The target is OhrA from Bacillales, the organic hydroperoxide resistance protein, an enzyme that helps bacteria detoxify organic peroxides. The sequence used here may be one domain of it.

Target sequence: MSDILYTSTVTAVGGRERKVQSSDGVINLETVLPGSQREESEKATNPEQLFAAAYAACFDSALQIVASKEQVKFDSEVTANVGISEEDEGYRLAIHLQVKGNNIEKSQLEDFVQKANQIWPYSEEKRANMDFTIEVQ

The site is mostly greasy. Target helices supply F51, A54, C58, A62 and I65, strands add I84, Y91 and L93, and loops bring W120 and Y122. Charged residues sit around this surface: E48 and E86 are negative, K69 and K126 positive.

The binder is an 88-residue minibinder that meets the target mainly through its helices 1 and 3. Everything below, structures and binding effects alike, is computed; nothing has been measured.

Starting design: DDEDEDEFDEELFKKFMSFLMDIFFEVYLDKKPTDEAIDSYVDKIVDFYRENGPKVKSPYQRRFFANLAALFLAFLFALRRRIKFFSN

Each variant is compared with the working design, which changes only when a variant replaces it.

## Trial 1: positions 71 and 74

This variant carries L to F at position 71 and A to L at position 74, both on helix 3 of the binder. L71 rests against I27, A53 and A54 of the target, and A74 against V20 and L50. Predicted affinity falls, and the working design stays. F71 keeps A54 and reaches L50 but loses I27 and A53, while L74 adds V10. Both new side chains are larger, so crowding in an already filled contact is a plausible cause, though the two mutations are not separated.

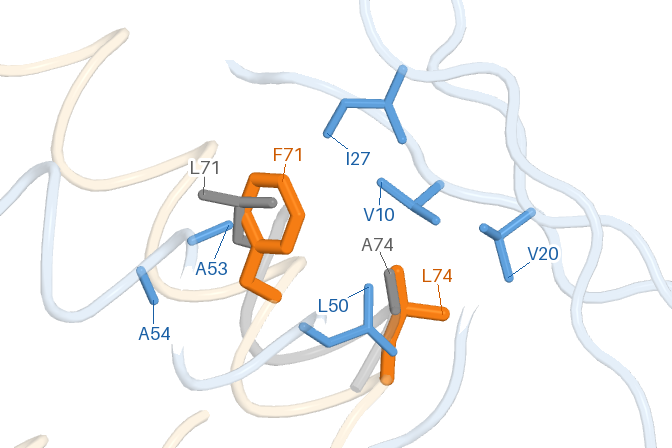
L to F at position 71 and A to L at position 74, with the old side chains in gray, the new ones in orange and target residues including I27, L50 and A54 in blue. These views use one predicted model apiece and draw its polar contacts as dashes; the text counts only contacts that most of the models share.

## Trial 2: positions 10 and 85

Here E becomes R at position 10, on helix 1, and F becomes Y at position 85, near the end of helix 3. E10 touches the target's I65 and forms a salt bridge with K69; F85 lies on P34. Predicted affinity holds level, so the working design is kept. R10 still touches I65 and K69 but now sets like charges side by side, and Y85 stays on P34. The lost salt bridge probably contributes little, unless the other mutation offsets it.

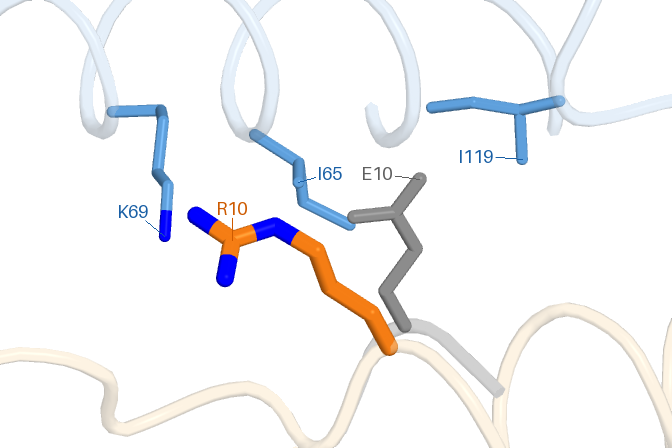
E to R at position 10, near I65 and K69 of the target.

## Trial 3: positions 10 and 78

The mutations are E to I at position 10 and A to T at position 78. E10 has the contacts described above, and A78, on helix 3, touches P47 of the target. There is no real change in predicted affinity, and the working design stands. I10 keeps contact with I65 and K69 without the salt bridge, and T78 adds T31 and N46 to P47. T is only slightly larger than A, which may be why it fits.

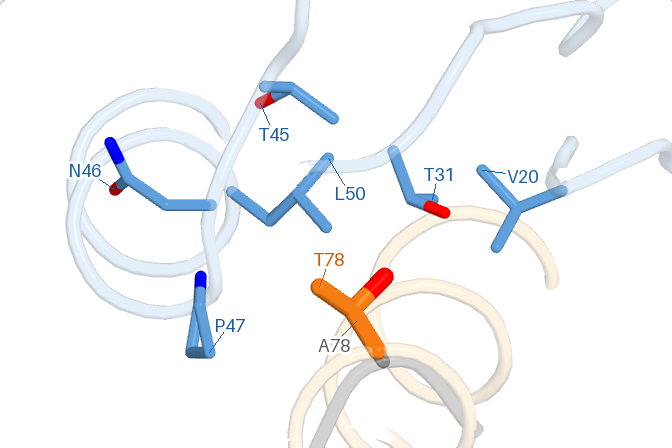
A to T at position 78, beside T31, N46 and P47 of the target.

## Trial 4: positions 2 and 78

This variant combines D to N at position 2, in a loop where D2 has no lasting target contact, with A to Y at position 78, where A78 touches P47. The result is a fall in predicted affinity, and the variant is dropped. The model gives no placement reliable enough to read new contacts from. Y is far bulkier than A or T, so a lack of room near P47 is a reasonable guess.

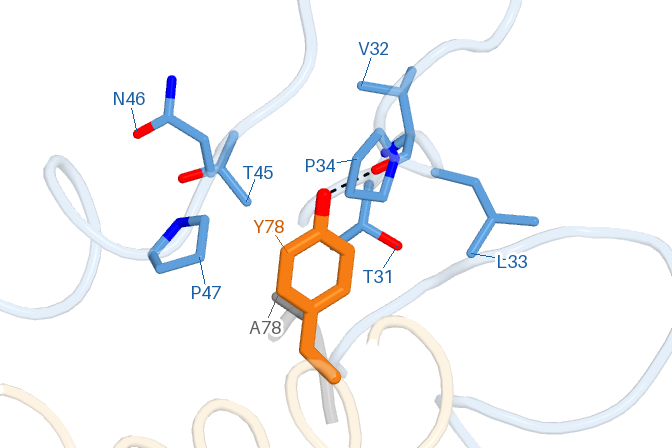
A to Y at position 78, near N46 and P47 of the target.

## Trial 5: positions 13 and 82

F changes to R at position 13 and R to H at position 82. F13, on helix 1, is surrounded by S61, A62, I65, I119 and W120 of the target; R82, on helix 3, touches P47 and pairs with E48 in a salt bridge. Predicted affinity falls steeply, leaving the working design unchanged. Again the modelled pose is too uncertain to list contacts. A charged R is likely a poor substitute for F in such a nonpolar pocket, but H at position 82 may also contribute.

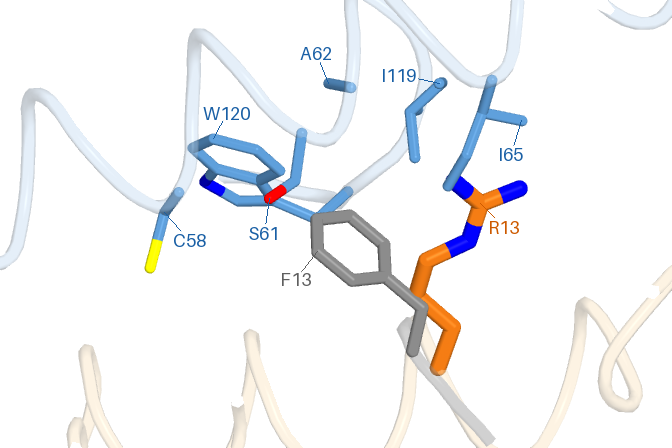
F to R at position 13, laid onto the earlier design's pose, with I65, I119 and W120 of the target.

## Trial 6: positions 10 and 68

The mutations are E to L at position 10 and L to N at position 68. E10 touches I65 and bridges to K69, while L68, on helix 3, sits on A54 and C58 of the target. With both in place, predicted affinity falls and the variant is set aside. L10 keeps only K69, and N68 has no more than glancing contact with A54, A57 and C58. N is polar, which probably suits this greasy patch badly.

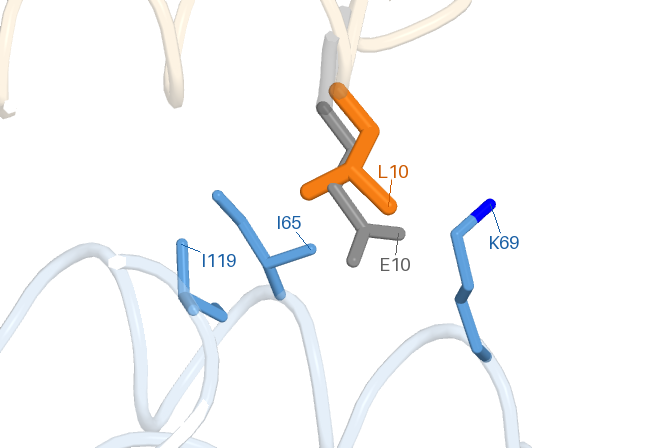
E to L at position 10, near I65 and K69 of the target.

## Trial 7: positions 68 and 72

This variant has L to I at position 68 and F to A at position 72, one helical turn further along. L68 touches A54 and C58, and F72 touches A54. Predicted affinity rises, and both mutations enter the working design. I68 keeps the same two contacts, while A72 has none that last. On helix 1, M21 and F24 both gain A54, though M21 gives up F51 and F24 gives up L93. Less bulk at position 72 may let neighbors settle on A54, but the contacts don't settle which mutation matters.

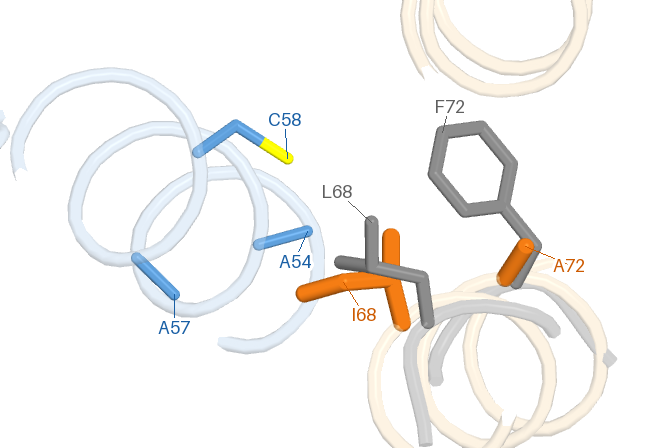
L to I at position 68 and F to A at position 72, with A54, A57 and C58 of the target.

## Trial 8: positions 21 and 24

On helix 1, M becomes F at position 21 and F becomes M at position 24. M21 touches A54, Y55, C58 and W120 of the target; F24 touches F51 and A54. Predicted affinity rises again, and this variant becomes the working design. F21 keeps all four contacts and adds F51, whereas M24 retains only F51. The likely gain is at position 21, where an aromatic ring suits neighbors such as F51, Y55 and W120, although the pair is only tested together.

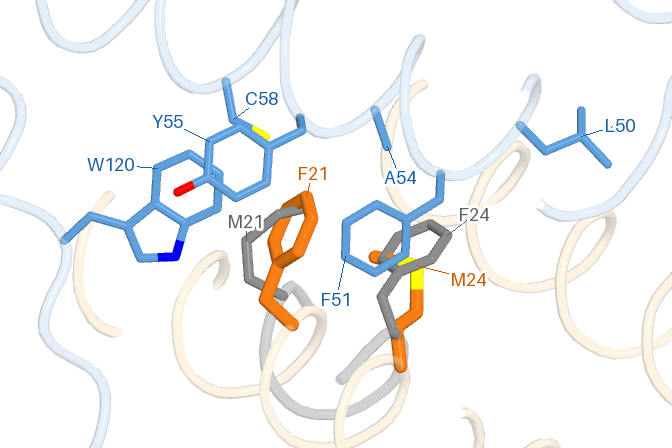
M to F at position 21 and F to M at position 24, around F51, Y55, C58 and W120 of the target.

## Trial 9: positions 28 and 31

The mutations are Y to D at position 28, on helix 1, and K to Y at position 31, in the loop after it. Y28 hydrogen-bonds to E48 and touches F51, I84 and L93 of the target; K31 touches Y91. This time predicted affinity falls, and the working design is retained. D28 keeps F51 and L93 but loses E48 and I84, and Y31 only grazes E86 and E89. A small, charged D is probably a poor match for the nonpolar I84 and L93.

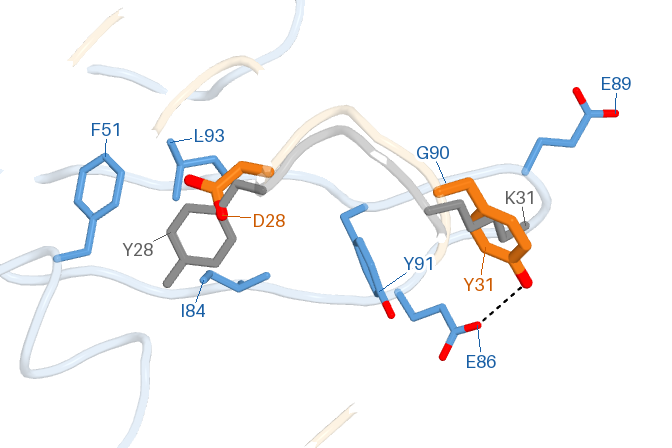
Y to D at position 28 and K to Y at position 31, with I84, E89, Y91 and L93 of the target.

## Trial 10: positions 26 and 28

E changes to D at position 26 and Y to L at position 28, both on helix 1. E26 has no lasting target contact, while Y28 has the E48 hydrogen bond and the F51, I84 and L93 contacts just described. Predicted affinity rises, and the variant is carried forward. L28 gives up E48 and F51 but sits on I84, Y91 and L93, with a backbone-to-backbone hydrogen bond to Y91. D26 forms a salt bridge with K126, and binder residue K32 gains one with E86. A nonpolar L plausibly suits this patch, and opposite charge suits K126; their shares are not separated.

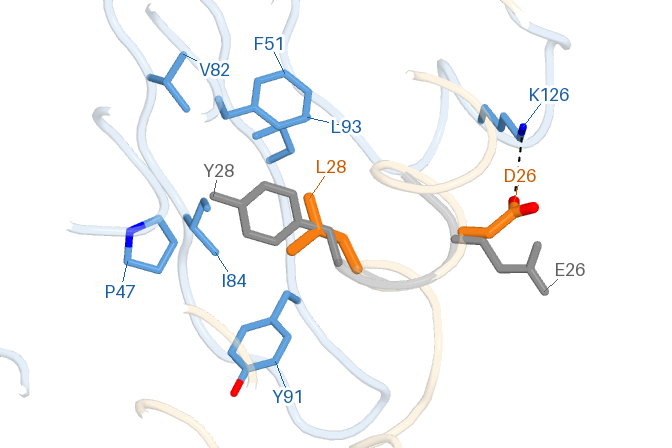
E to D at position 26 and Y to L at position 28, with I84, Y91, L93 and K126 of the target.

## Trial 11: positions 17 and 79

This variant makes M to P at position 17 and L to K at position 79. M17, on helix 1, touches C58 and W120 of the target; L79, on helix 3, only brushes P47 and Y91. The drop in predicted affinity is large, and the working design stays. P17 still touches C58 and W120, and K79 rests on P47, but the whole pose shifts: F13 loses C58 and W120, and E10 loses I65. Proline disrupts helices, which may explain the shift better than any local contact does.

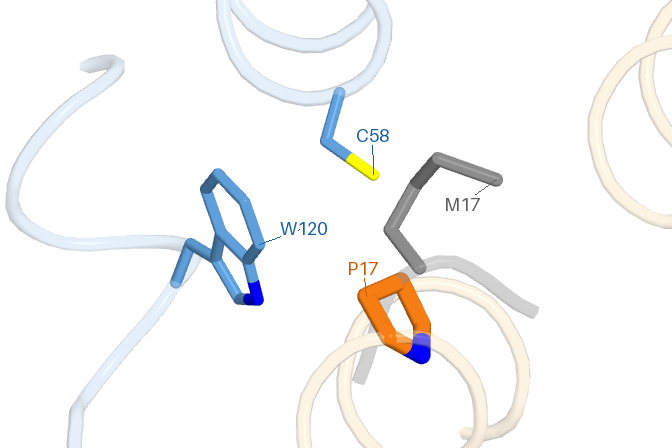
M to P at position 17, with C58 and W120 of the target.

## Trial 12: positions 73 and 78

The mutations are L to R at position 73 and A to E at position 78, both on helix 3. L73 has no lasting target contact in the working design, and A78 touches P47. Predicted affinity is essentially unchanged, so nothing is carried forward. The R73 side chain hydrogen-bonds to the backbone of S8 and touches T9 and V10, while E78 reaches V20, T31, L50 and P47. Meanwhile K32 loses its salt bridge with E86. That loss may offset the new contacts, which bring no predicted gain overall.

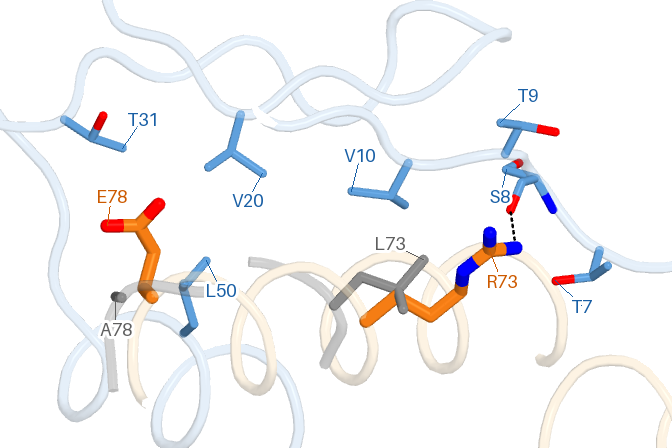
L to R at position 73 and A to E at position 78, near S8, V10, T31 and L50 of the target.

## Trial 13: positions 10 and 28

E becomes Q at position 10, and L returns to Y at position 28. E10 touches I65 and K69 and bridges to K69; L28 lies on I84, Y91 and L93 and shares a backbone hydrogen bond with Y91. Predicted affinity falls, and the variant is not kept. Q10 hydrogen-bonds to K69 but leaves I65. Y28 recovers its hydrogen bond to E48 and its contact with F51, yet loses Y91 entirely. The polar gain at E48 probably does not repay the lost nonpolar fit, though Q10 may share the blame.

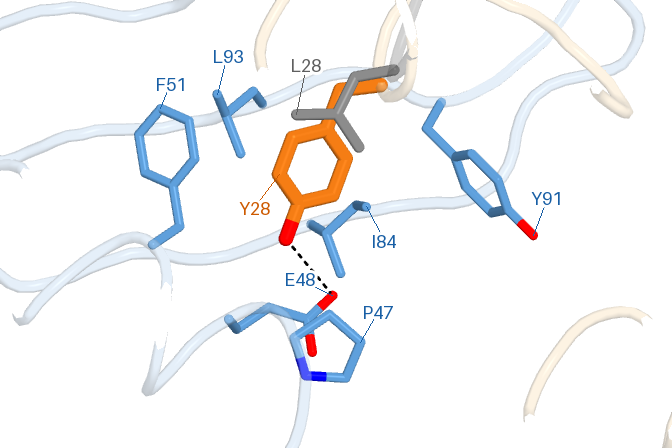
L to Y at position 28, with E48, I84, Y91 and L93 of the target.

## Trial 14: positions 21 and 79

Here F changes to L at position 21 and L to Y at position 79. F21 touches F51, A54, Y55, C58 and W120; L79 just brushes P47 and Y91. Predicted affinity falls by a wide margin, and the working design holds. L21 loses F51 and A54, and Y79 settles on P47. L28 also loses Y91, including the backbone hydrogen bond. L lacks the aromatic ring that seems to suit this pocket, though Y79 could contribute.

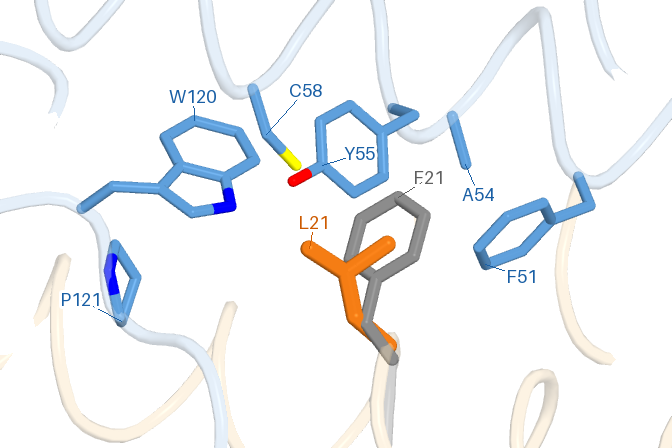
F to L at position 21, the old binder laid onto the new pose, with F51, A54, Y55 and W120 of the target.

## Trial 15: positions 17 and 30

The pair is M to P at position 17 and D to N at position 30. M17 touches C58 and W120, and D30, in a loop, has marginal contact with E89 and G90. Predicted affinity falls, so the variant is discarded. P17 keeps both contacts and N30 grazes Y91, but the pose moves once more: D26 loses its salt bridge with K126, and F13 loses C58. As before, a proline-disturbed helix is the likeliest reading.

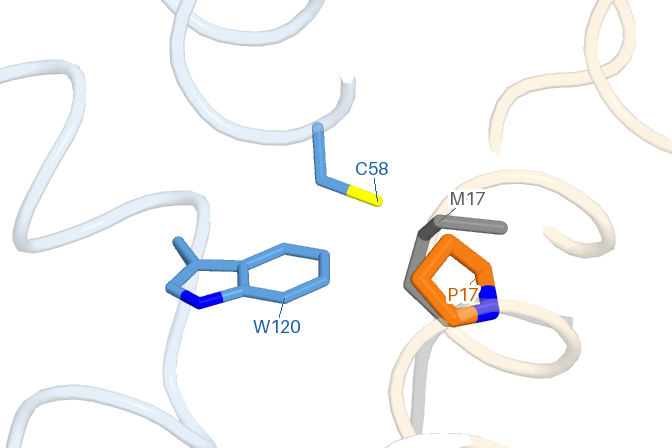
M to P at position 17, the old binder laid onto the new pose, with C58 and W120 of the target.

## Trial 16: positions 21 and 79

F becomes V at position 21, and L becomes F at position 79. F21 has its five contacts, from F51 to W120, and L79 its faint ones with P47 and Y91. Predicted affinity falls, and the working design remains. V21 keeps only Y55, while F79 sits more firmly on Y91. F13 also loses C58 and I119. V is probably too small to fill the space F occupies.

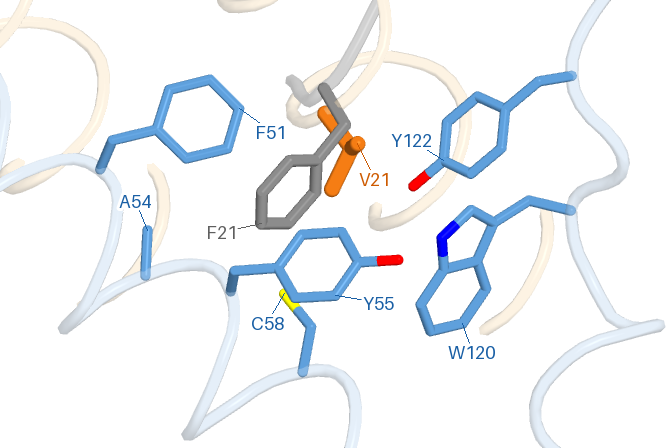
F to V at position 21, with F51, Y55, C58 and W120 of the target.

## Trial 17: positions 5 and 66

This variant pairs E to D at position 5, in a loop, with A to G at position 66, on helix 3. Neither residue has a lasting target contact in the working design. Predicted affinity stays about the same, and the working design is unchanged. D5 and G66 make no lasting contact either, which fits the flat result.

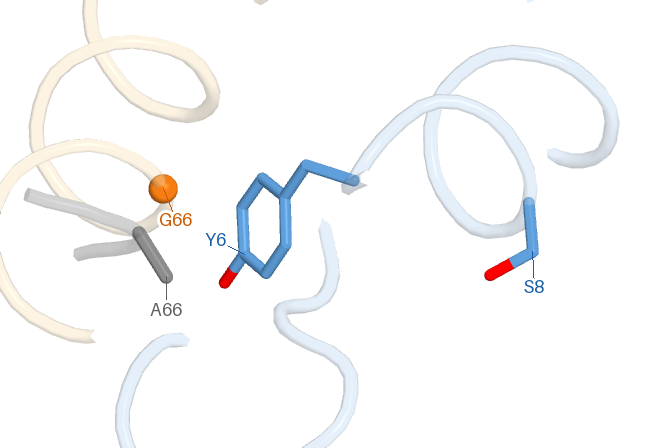
A to G at position 66, near Y6 and S8 of the target.

## Trial 18: positions 22 and 62

The mutations are D to W at position 22, on helix 1, and R to P at position 62, on helix 3. D22 makes slight contact with K126, and R62 touches nothing steadily. Predicted affinity falls, and neither mutation is kept. W22 and P62 make no lasting contacts, while D26 loses its salt bridge with K126 and F13 loses C58. W removes a negative charge near K126, which may matter, but the contacts do not rule out an effect of the proline.

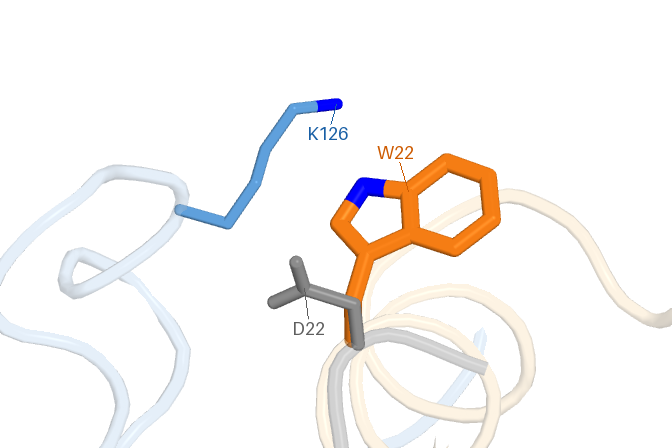
D to W at position 22, near K126 of the target.

## The best design and what the site wants

The best design is the variant from trial 10, with I68, A72, F21, M24, D26 and L28 in place. Its predicted affinity is far above that of the starting design.

Final design: DDEDEDEFDEELFKKFMSFLFDIMFDVLLDKKPTDEAIDSYVDKIVDFYRENGPKVKSPYQRRFFANIAALALAFLFALRRRIKFFSN

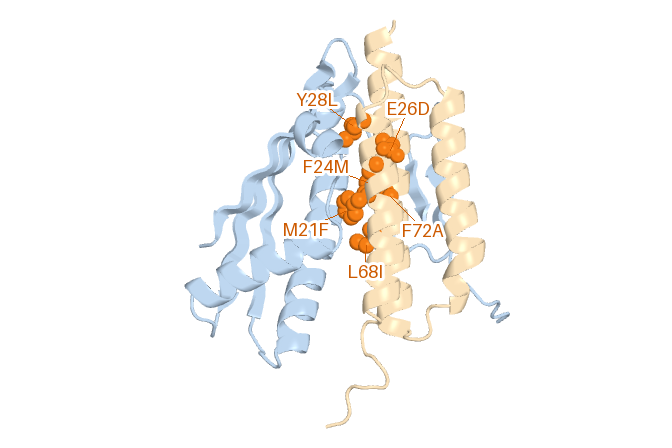
The whole final complex, with the target in pale blue, the binder in pale orange and the side chains that differ from the start as orange spheres.

The predictions favor a binder that lays a nonpolar face of helix 1 on the target. Position 21 has the clearest preference: F scores above M, L and V, in line with an aromatic pocket formed by F51, Y55 and W120, although each comparison includes a second mutation. Position 13 also appears to want a large aromatic, and R there coincides with a steep loss. Position 28 favors L over Y, beside I84, Y91 and L93, and D also does poorly in place of Y. At position 17, P is best avoided: both variants carrying it shift the pose and lose predicted affinity.

On helix 3, position 68 favors a branched nonpolar side chain, I or L, over polar N against A54 and C58. Positions 71 and 74 seem content with L and A, and larger replacements do worse as a pair. Position 78 accepts A, T or E, but Y coincides with a loss.

Charge looks useful at the rim, where D26 faces K126, K32 faces E86 and R82 faces E48, but none of these pairs is tested alone. Position 10 is less clear: R and I leave the prediction level, while L and Q appear only in losing pairs. The safest reading is to protect the nonpolar core first, then match charges around it, and to remember that extra contacts alone do not guarantee a better prediction.